Side-chain changes in an antibody Fv directed at cytochrome c

The target was cytochrome c from Campylobacterota.

Target sequence: MKKVFNITISTLLGLTLITTTLSADVTKGKKIYNQKLKAKCGISGKNFAIKHSQDEWEEIYDSGKLNDEIKKICHGSSIDEKSLPHIYDFAYENANDS

Starting Fv, numbered sequentially along each chain: VH: QVQLQESGPGLVAPSQSLSITCTVSGFSLSSKSVNWVRQPPGKGLEWLGMIDASGSTEYNSALKSRLSISKDNSKSQVFLKMNSLHTDDTARYYCARLKHMAIAYWGQGTTVTVSS VL: DIVLTQSPASLSASVGETVTITCRASGNVSIWLAWYQQKQGKSPQLLVYYADTLKDGVPSRFSGSGSGTQYSLKINSLQPDDFGSYYCQHLYSFPYTFGGGTKLEIK

Co-folded model of the target and the binder:
Amino acid sequence: MKKVFNITISTLLGLTLITTTLSADVTKGKKIYNQKLKAKCGISGKNFAIKHSQDEWEEIYDSGKLNDEIKKICHGSSIDEKSLPHIYDFAYENANDS
Amino acid sequence: QVQLQESGPGLVAPSQSLSITCTVSGFSLSSKSVNWVRQPPGKGLEWLGMIDASGSTEYNSALKSRLSISKDNSKSQVFLKMNSLHTDDTARYYCARLKHMAIAYWGQGTTVTVSS
Amino acid sequence: DIVLTQSPASLSASVGETVTITCRASGNVSIWLAWYQQKQGKSPQLLVYYADTLKDGVPSRFSGSGSGTQYSLKINSLQPDDFGSYYCQHLYSFPYTFGGGTKLEIK
Repeated sequence: MKKVFNITISTLLGLTLITTTLSADVTKGKKIYNQKLKAKCGISGKNFAIKHSQDEWEEIYDSGKLNDEIKKICHGSSIDEKSLPHIYDFAYENANDS
Repeated sequence: QVQLQESGPGLVAPSQSLSITCTVSGFSLSSKSVNWVRQPPGKGLEWLGMIDASGSTEYNSALKSRLSISKDNSKSQVFLKMNSLHTDDTARYYCARLKHMAIAYWGQGTTVTVSS
Repeated sequence: DIVLTQSPASLSASVGETVTITCRASGNVSIWLAWYQQKQGKSPQLLVYYADTLKDGVPSRFSGSGSGTQYSLKINSLQPDDFGSYYCQHLYSFPYTFGGGTKLEIK
């Protein structure tokens, strides 16, 4: 009865839900990369993201140049505007210094 | 903490040049862009231009012929220069930094009055 | 250059009311639309980026919406702290122009 199991089940469901939600929703950007860019770029999402540090990705993004950088890495390919924030989040979180 | 602070001349005569210094801290100018915005008294905001980490610049097309933005990374300073001043150039001048493609960090601004 | 037209230019409202400010772009700006609040004598402050994403710490009674050329900022249940000026800005292409502003005054 005092086994933390009932409180632990609620906490585990909360923690499991948060952990599962975070893992299942890890990166919308990773999914978008795999669907829209991976074949065009010829490299994995991880190898794309490690091209830059977090600071470098942020500057590329916040200077309005993310699609230009994608074109450089991915042989002239670009991506739709709505996908850019997600690709940025993915690249930033998986950058070479993260 | 990211901070930006403007320092300017206060009062300047027409036809002269304006120079404003933006001193930054909490980030490196070799890594981040800085934008300039102005606001005439009682009026709206006007984007003036930006300088990126590499030193490349972009300017408001209406003002481009009179504007110059430069920086000194080692001093953490960005400079705005505007030539051929008019009384319409009276404004509060801000330097600013983007985050998530929006201006998330603003300086306090410095007021420049262009008057005889 | 892309021109942003805000309406209304000024607005009077009471505490507790809901208001909507609009921003119309002369060309597509996609998601690259931001909203700022400016209180008299102060620097502007970011409220919304990506057209609809609230900056951390902004009360949930603020919401942004829109796409393409039509954008709105909605403020539910106005509080005394909400009075001031509001500006939209696009960051789609240079120059990164602002709307003309909307002054929100207490009735």

All structures and effects on binding described here came from computation rather than measurement.

The first variant, L:Y92F/L:Y96K, changed two CDR-L3 tyrosines (H: and L: mark the binder's heavy and light chains; target residues have no prefix). L:Y92 had grazed E81, and L:Y96 had grazed S63 and G64. The predictions suggested that this variant might well bind far less avidly than the starting design, which remained the template. L:F92 rested against E81, but L:K96 found no steady partner, and L:S30 and L:I31 lost contact with E81 and K82, respectively. A charged, flexible lysine may be a poor substitute for a ring here, although neither change was tested alone.

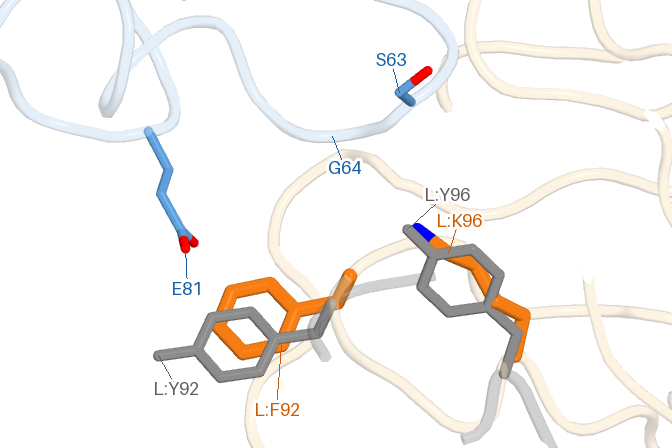
L:Y92F/L:Y96K near S63, G64 and E81, with old side chains in gray, new ones in orange and target residues in blue. Each close-up shows one of several predicted models, with close polar atoms joined by dashes; the discussion ignores those that don't recur across predictions.

H:S33L/L:Y96L altered the same tyrosine at L:96 and a CDR-H1 serine that hydrogen-bonded to E59 through both side chain and backbone. The modelled hold on the target became much looser, and the template was kept. The complex could not be placed reliably. Leucine lacks a hydroxyl for E59, a plausible cost that could not be separated from the loss of the ring.

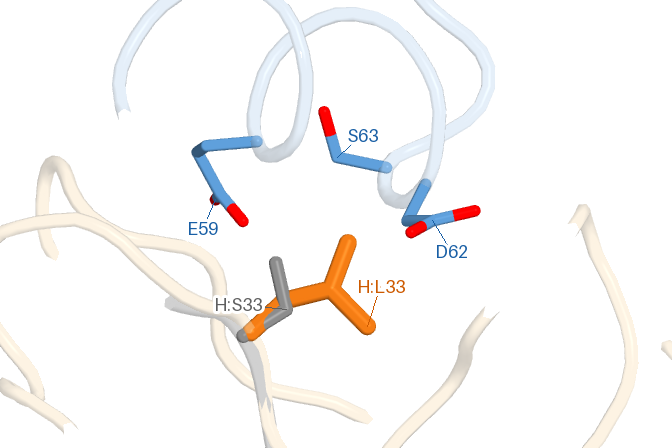
H:S33L near E59, D62 and S63, with the variant overlaid on the template's pose.

In H:M101R/L:Y50L, the CDR-H3 methionine had lain against Y61, D62 and G64, with a backbone hydrogen bond to D62. The CDR-L2 tyrosine had hydrogen-bonded to Y61 and leaned on Y61 and P85. Predicted affinity rose, and this variant became the template. H:R101 kept the contacts with Y61 and D62, including the backbone bond, while L:L50 retained only P85. H:K99 gained a salt bridge to E58. Added positive charge may suit this acidic helix, but either change could have been responsible.

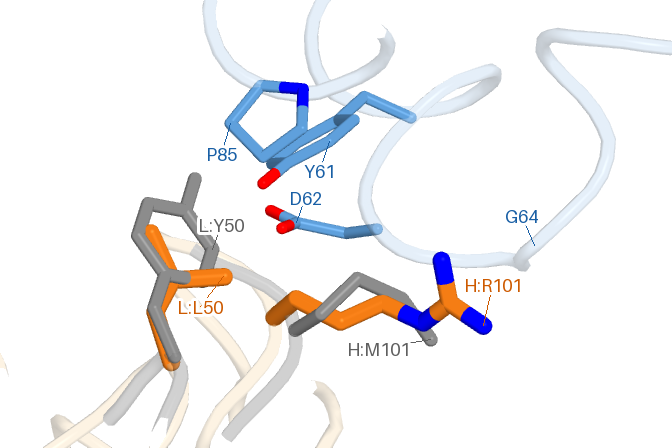
H:M101R/L:Y50L with Y61, D62, G64 and P85.

H:S31D/H:K32V replaced a CDR-H1 serine at the edge of D55 and E59, and a lysine that formed salt bridges with D55 and E58. It yielded a looser binder in the model and was set aside. H:D31 brought a negative charge close to D55, H:V32 only brushed E59, and H:R97 lost its salt bridge to E58. New contacts with M1 and E81 did not compensate, probably because attraction to the acidic helix had given way to repulsion.

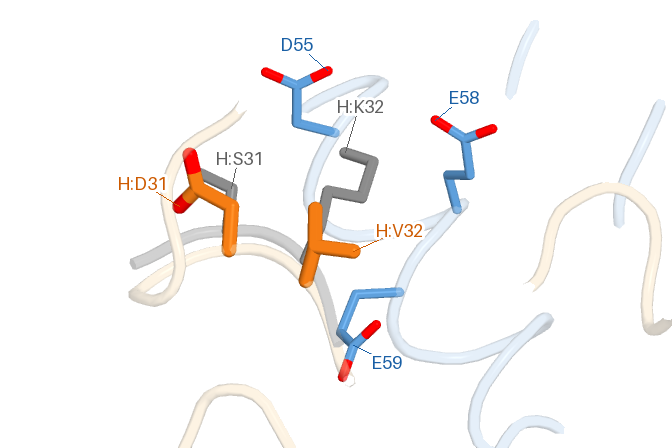
H:S31D/H:K32V beside D55, E58 and E59.

L:S30T added a methyl group to a CDR-L1 serine that only skimmed E81. The variant was predicted to bind about as well as the template, which was retained. Both L:T30 and L:Y92 settled against E81, but extra contact at this rim apparently counted for little.

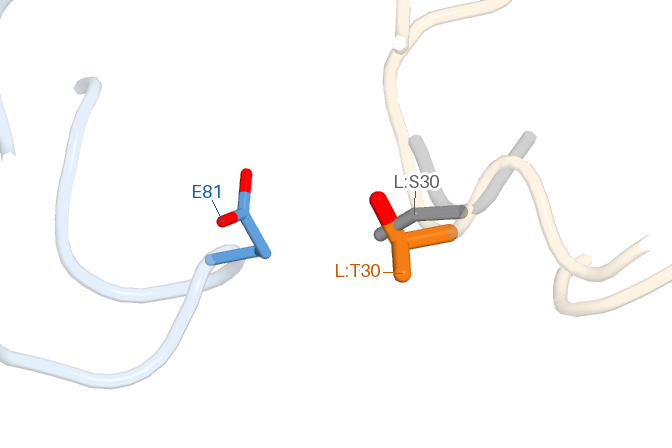
L:S30T next to E81.

H:L98A/L:L50F was evaluated next, replacing a CDR-H3 leucine that rested on D62 and the leucine against P85. Computed binding was far weaker, and neither change was kept. L:F50 reached both Y61 and P85, whereas H:A98 scarcely met D62. H:R101 gained a salt bridge to E81 but lost Y61 and its backbone bond to D62, and H:R97 lost E58. Removing bulk at one position while adding it at the other may have unseated CDR-H3.

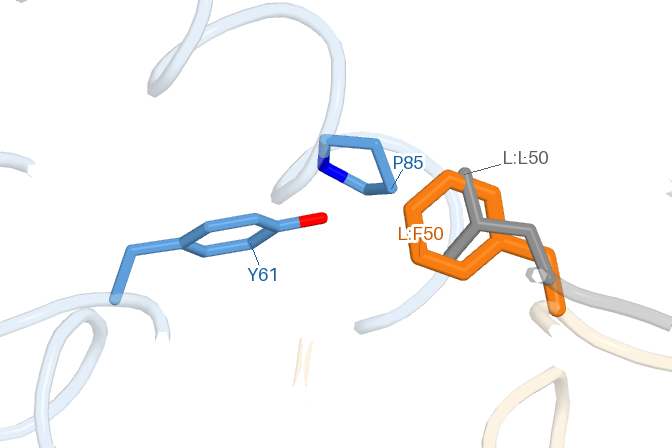
L:L50F with Y61 and P85.

H:R101W exchanged the arginine lying against Y61 and D62 for a large aromatic residue. With this change, the binder was expected to bind much less avidly, so the arginine stayed. No dependable arrangement of the complex emerged. A rigid, uncharged indole may fit poorly where the flexible chains of methionine and arginine had been accommodated.

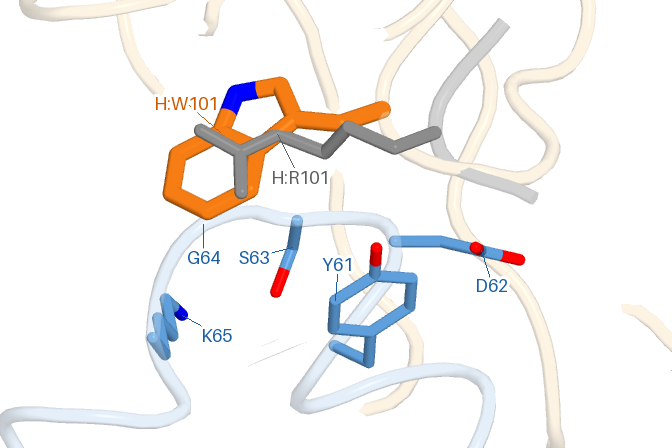
H:R101W beside the target stretch from Y61 to K65.

L:W32T replaced the CDR-L1 tryptophan that covered Y61, L84 and P85 and hydrogen-bonded to E81. It left the predicted hold far looser and was discarded. L:T32 made no lasting contact, L:I31 lost P85, and H:K99 lost its salt bridge to E58. Threonine was presumably too small to span the hydrophobic patch that the indole had covered.

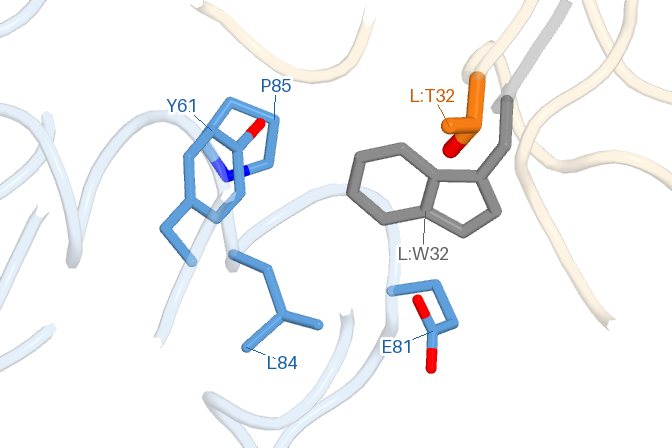
L:W32T with Y61, E81, L84 and P85.

H:L98T/H:R101Q placed neutral polar side chains at two CDR-H3 positions in contact with D62, the second also touching Y61. Computed affinity fell sharply, and the template stood. The binder's position on the target was too uncertain for contacts to be assigned. Lost hydrophobic bulk, lost positive charge or both could have been the cause.

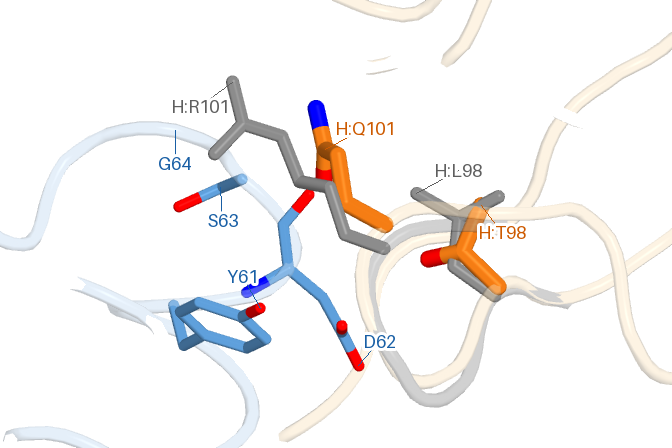
H:L98T/H:R101Q near Y61, D62, S63 and G64, with the variant overlaid on the template's pose.

H:D52L/L:D56G removed a CDR-H2 aspartate that formed a salt bridge with K65 and a CDR-L2 aspartate with no steady target contact. The pair yielded a tighter binder in the predictions and was carried forward as the template. H:L52 lay against S63, as did H:M50, while L:G56 made no steady contact either. Close packing may have been worth more than the salt bridge. Shedding negative charge could also have helped against an acidic surface, so the gain could not be assigned to one change.

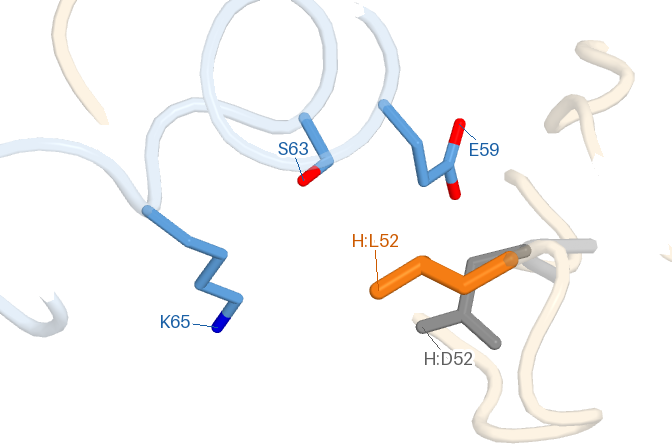
H:D52L with E59, S63 and K65.

H:S31H/H:R97A changed the serine, which now rested against D55, and the CDR-H3 arginine paired with E58. This variant was a weaker predicted binder than the template and was not adopted. H:H31 touched D55 and hydrogen-bonded to it, but H:A97 had no steady contact, and H:K32 no longer lay against E58. The new bond apparently did not repay the reduced contact with E58, though the changes were not separated.

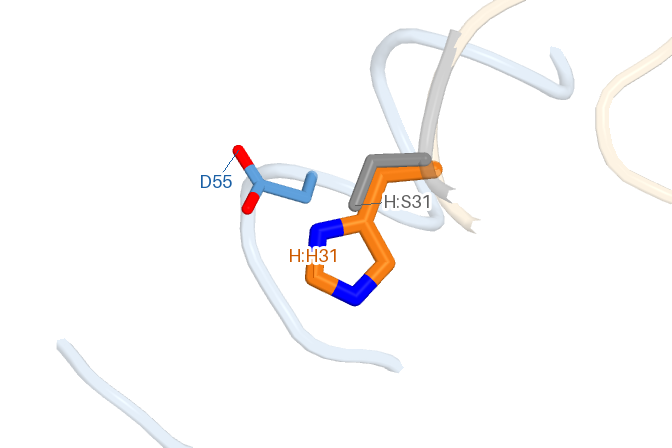
H:S31H next to D55.

L:Y96W was evaluated alone, enlarging the ring that only grazed D62, S63 and G64. The variant bound more strongly in the model and became the template. L:W96 packed against S63, H:R101 reached G64, H:L52 met K65, and H:E58 formed a salt bridge with K65. The larger ring seemed to seat the binder more closely around the end of the helix. This evidently outweighed the loss of H:S31 from D55, of the packing between H:K32 and E58, and of the H:R97 salt bridge.

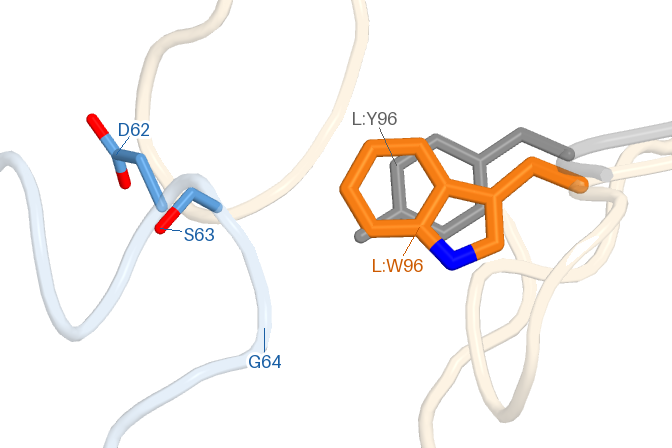
L:Y96W with D62, S63 and G64.

H:R101L/L:Y92M replaced the arginine spanning Y61, D62 and G64 and the tyrosine now resting on E81. This binder was predicted to bind far less avidly, and both changes were dropped. L:M92 still met E81, and H:L101 kept D62 and the backbone bond but no longer reached Y61 or G64. The shorter reach and missing charge of leucine were the likelier cause, although L:Y92M may have contributed.

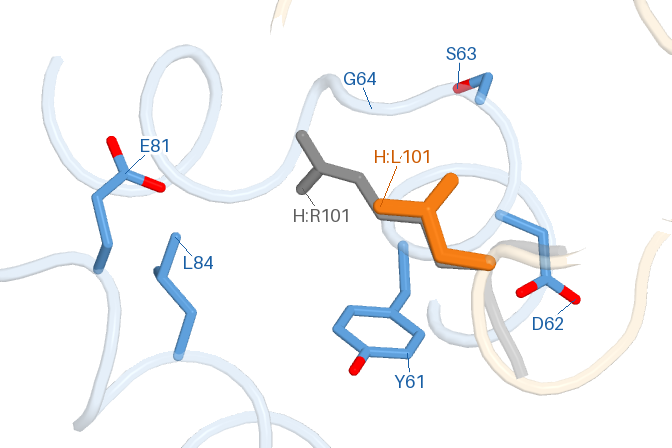
H:R101L with Y61, D62, S63, G64, E81 and L84.

H:H100V/L:W32L altered a CDR-H3 histidine with a backbone hydrogen bond to D62 and the tryptophan over Y61, L84 and P85. The computed hold was much looser, leaving the template unchanged. H:V100 preserved the backbone bond, but L:L32 only brushed Y61. In CDR-H2, H:A53 lost E59 and H:L52 lost S63. Together with L:W32T, this suggested that the patch needed the breadth of the indole, and perhaps its bond to E81, though a cost from H:H100V could not be excluded.

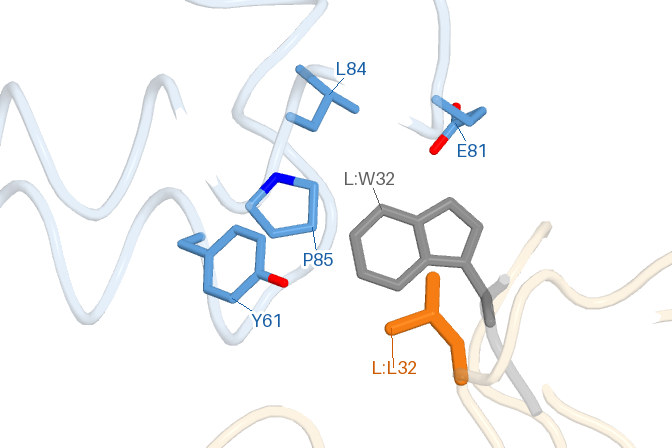
L:W32L with Y61, E81, L84 and P85.

H:K99M removed the charge from the CDR-H3 lysine paired with E58. Predicted affinity was neither clearly raised nor lowered, and the lysine was kept. H:M99 made only a glancing contact with D62. The salt bridge thus appeared dispensable, perhaps because H:K32 also paired with E58.

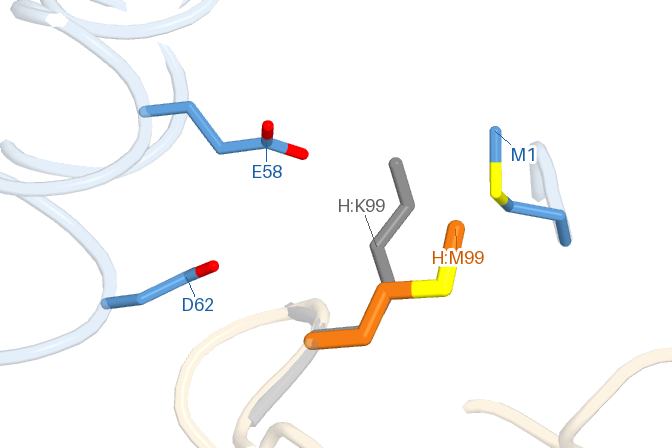
H:K99M with M1, E58 and D62.

L:L50I moved the branch point of the side chain against P85. It yielded a binder roughly equivalent to the template in the model, and the template was retained. L:I50 lost P85 and just grazed Y61, which implied that this contact with the proline contributed little.

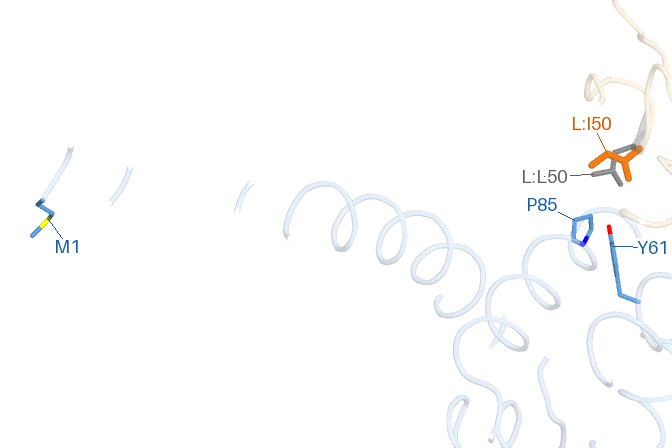
L:L50I with M1, Y61 and P85.

H:L52S/L:T53E changed the leucine against S63 and K65 and a CDR-L2 threonine that had no steady target contact. The variant was computed to be a weaker binder and was not taken forward. H:S52 barely reached E59 and K65, and L:E53 found no partner. Lost packing would fit the earlier result at H:52, but so would a penalty for added negative charge.

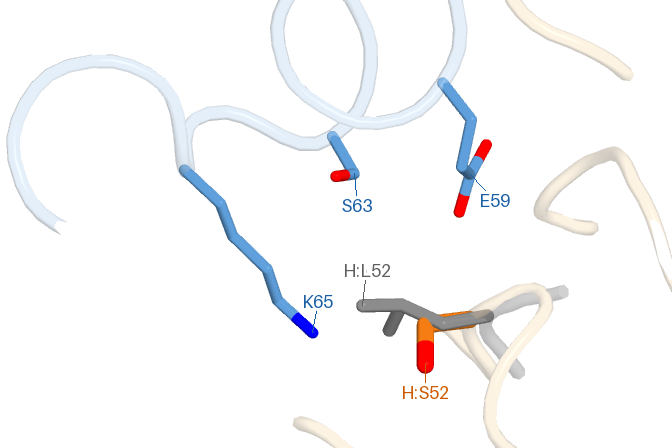
H:L52S with E59, S63 and K65.

H:M50A/H:R101L shortened the CDR-H2 methionine against S63 and the arginine spanning Y61, D62 and G64. On evaluation, predicted binding was far weaker, and the template was kept. The model gave no trustworthy placement of the binder. The result agreed with the earlier variant carrying H:L101, although lost contact with S63 may have added to the effect.

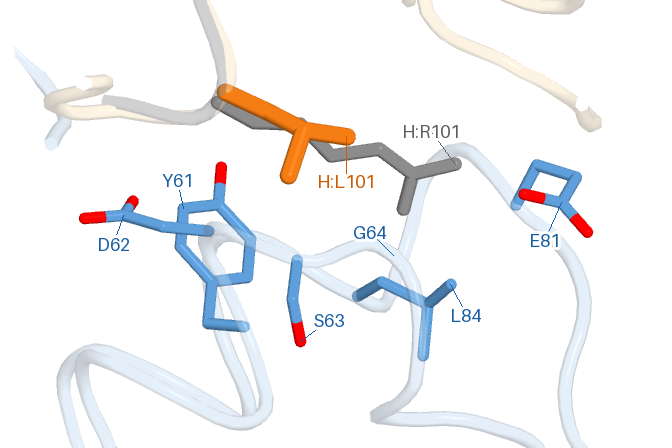
H:R101L near Y61, D62, S63, G64, E81 and L84, with the variant overlaid on the template's pose.

The best design overall was therefore the L:Y96W variant, which carried H:D52L/H:M101R/L:Y50L/L:D56G/L:Y96W relative to the start. It was predicted to bind far better than the starting Fv, and its interface was modelled with confidence.

Final sequence: VH: QVQLQESGPGLVAPSQSLSITCTVSGFSLSSKSVNWVRQPPGKGLEWLGMILASGSTEYNSALKSRLSISKDNSKSQVFLKMNSLHTDDTARYYCARLKHRAIAYWGQGTTVTVSS VL: DIVLTQSPASLSASVGETVTITCRASGNVSIWLAWYQQKQGKSPQLLVYLADTLKGGVPSRFSGSGSGTQYSLKINSLQPDDFGSYYCQHLYSFPWTFGGGTKLEIK

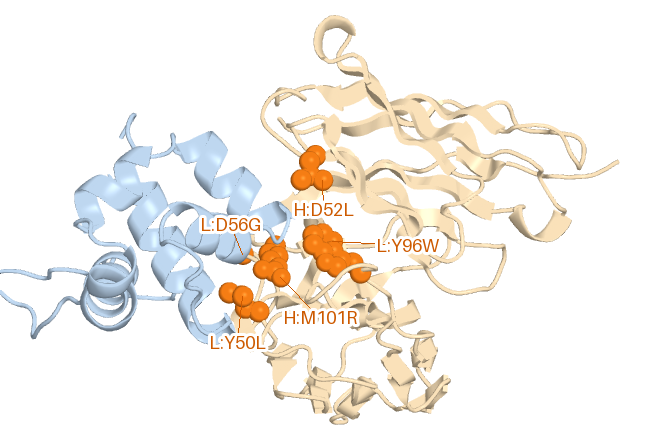
The final complex, with the target in pale blue, the binder in pale orange and the side chains that differ from the start as orange spheres.

Taken together, the predictions favored a binder that gripped the target from D55 to K65 while covering the patch formed by Y61, L84 and P85. The clearest preferences, each supported by a single change, were for tryptophan at L:32 over that patch, tryptophan at L:96 against S63, and arginine rather than tryptophan at H:101, where a long, flexible side chain lay along Y61, D62 and G64. Paired changes suggested further preferences for lysine at H:32 facing D55 and E58, serine at H:33 bonding to E59, leucine at H:98 against D62, and hydrophobic bulk at H:50 and H:52 around S63 and K65. L:30 and H:99 tolerated the replacements tried, and L:50 accepted either leucine or isoleucine, but none of these swaps brought a predicted gain. The predictions argued against shrinking L:W32, trading the ring at L:96 for lysine or leucine, putting leucine or glutamine at H:101, and adding negative charge near D55, although all but the first were seen only alongside another change.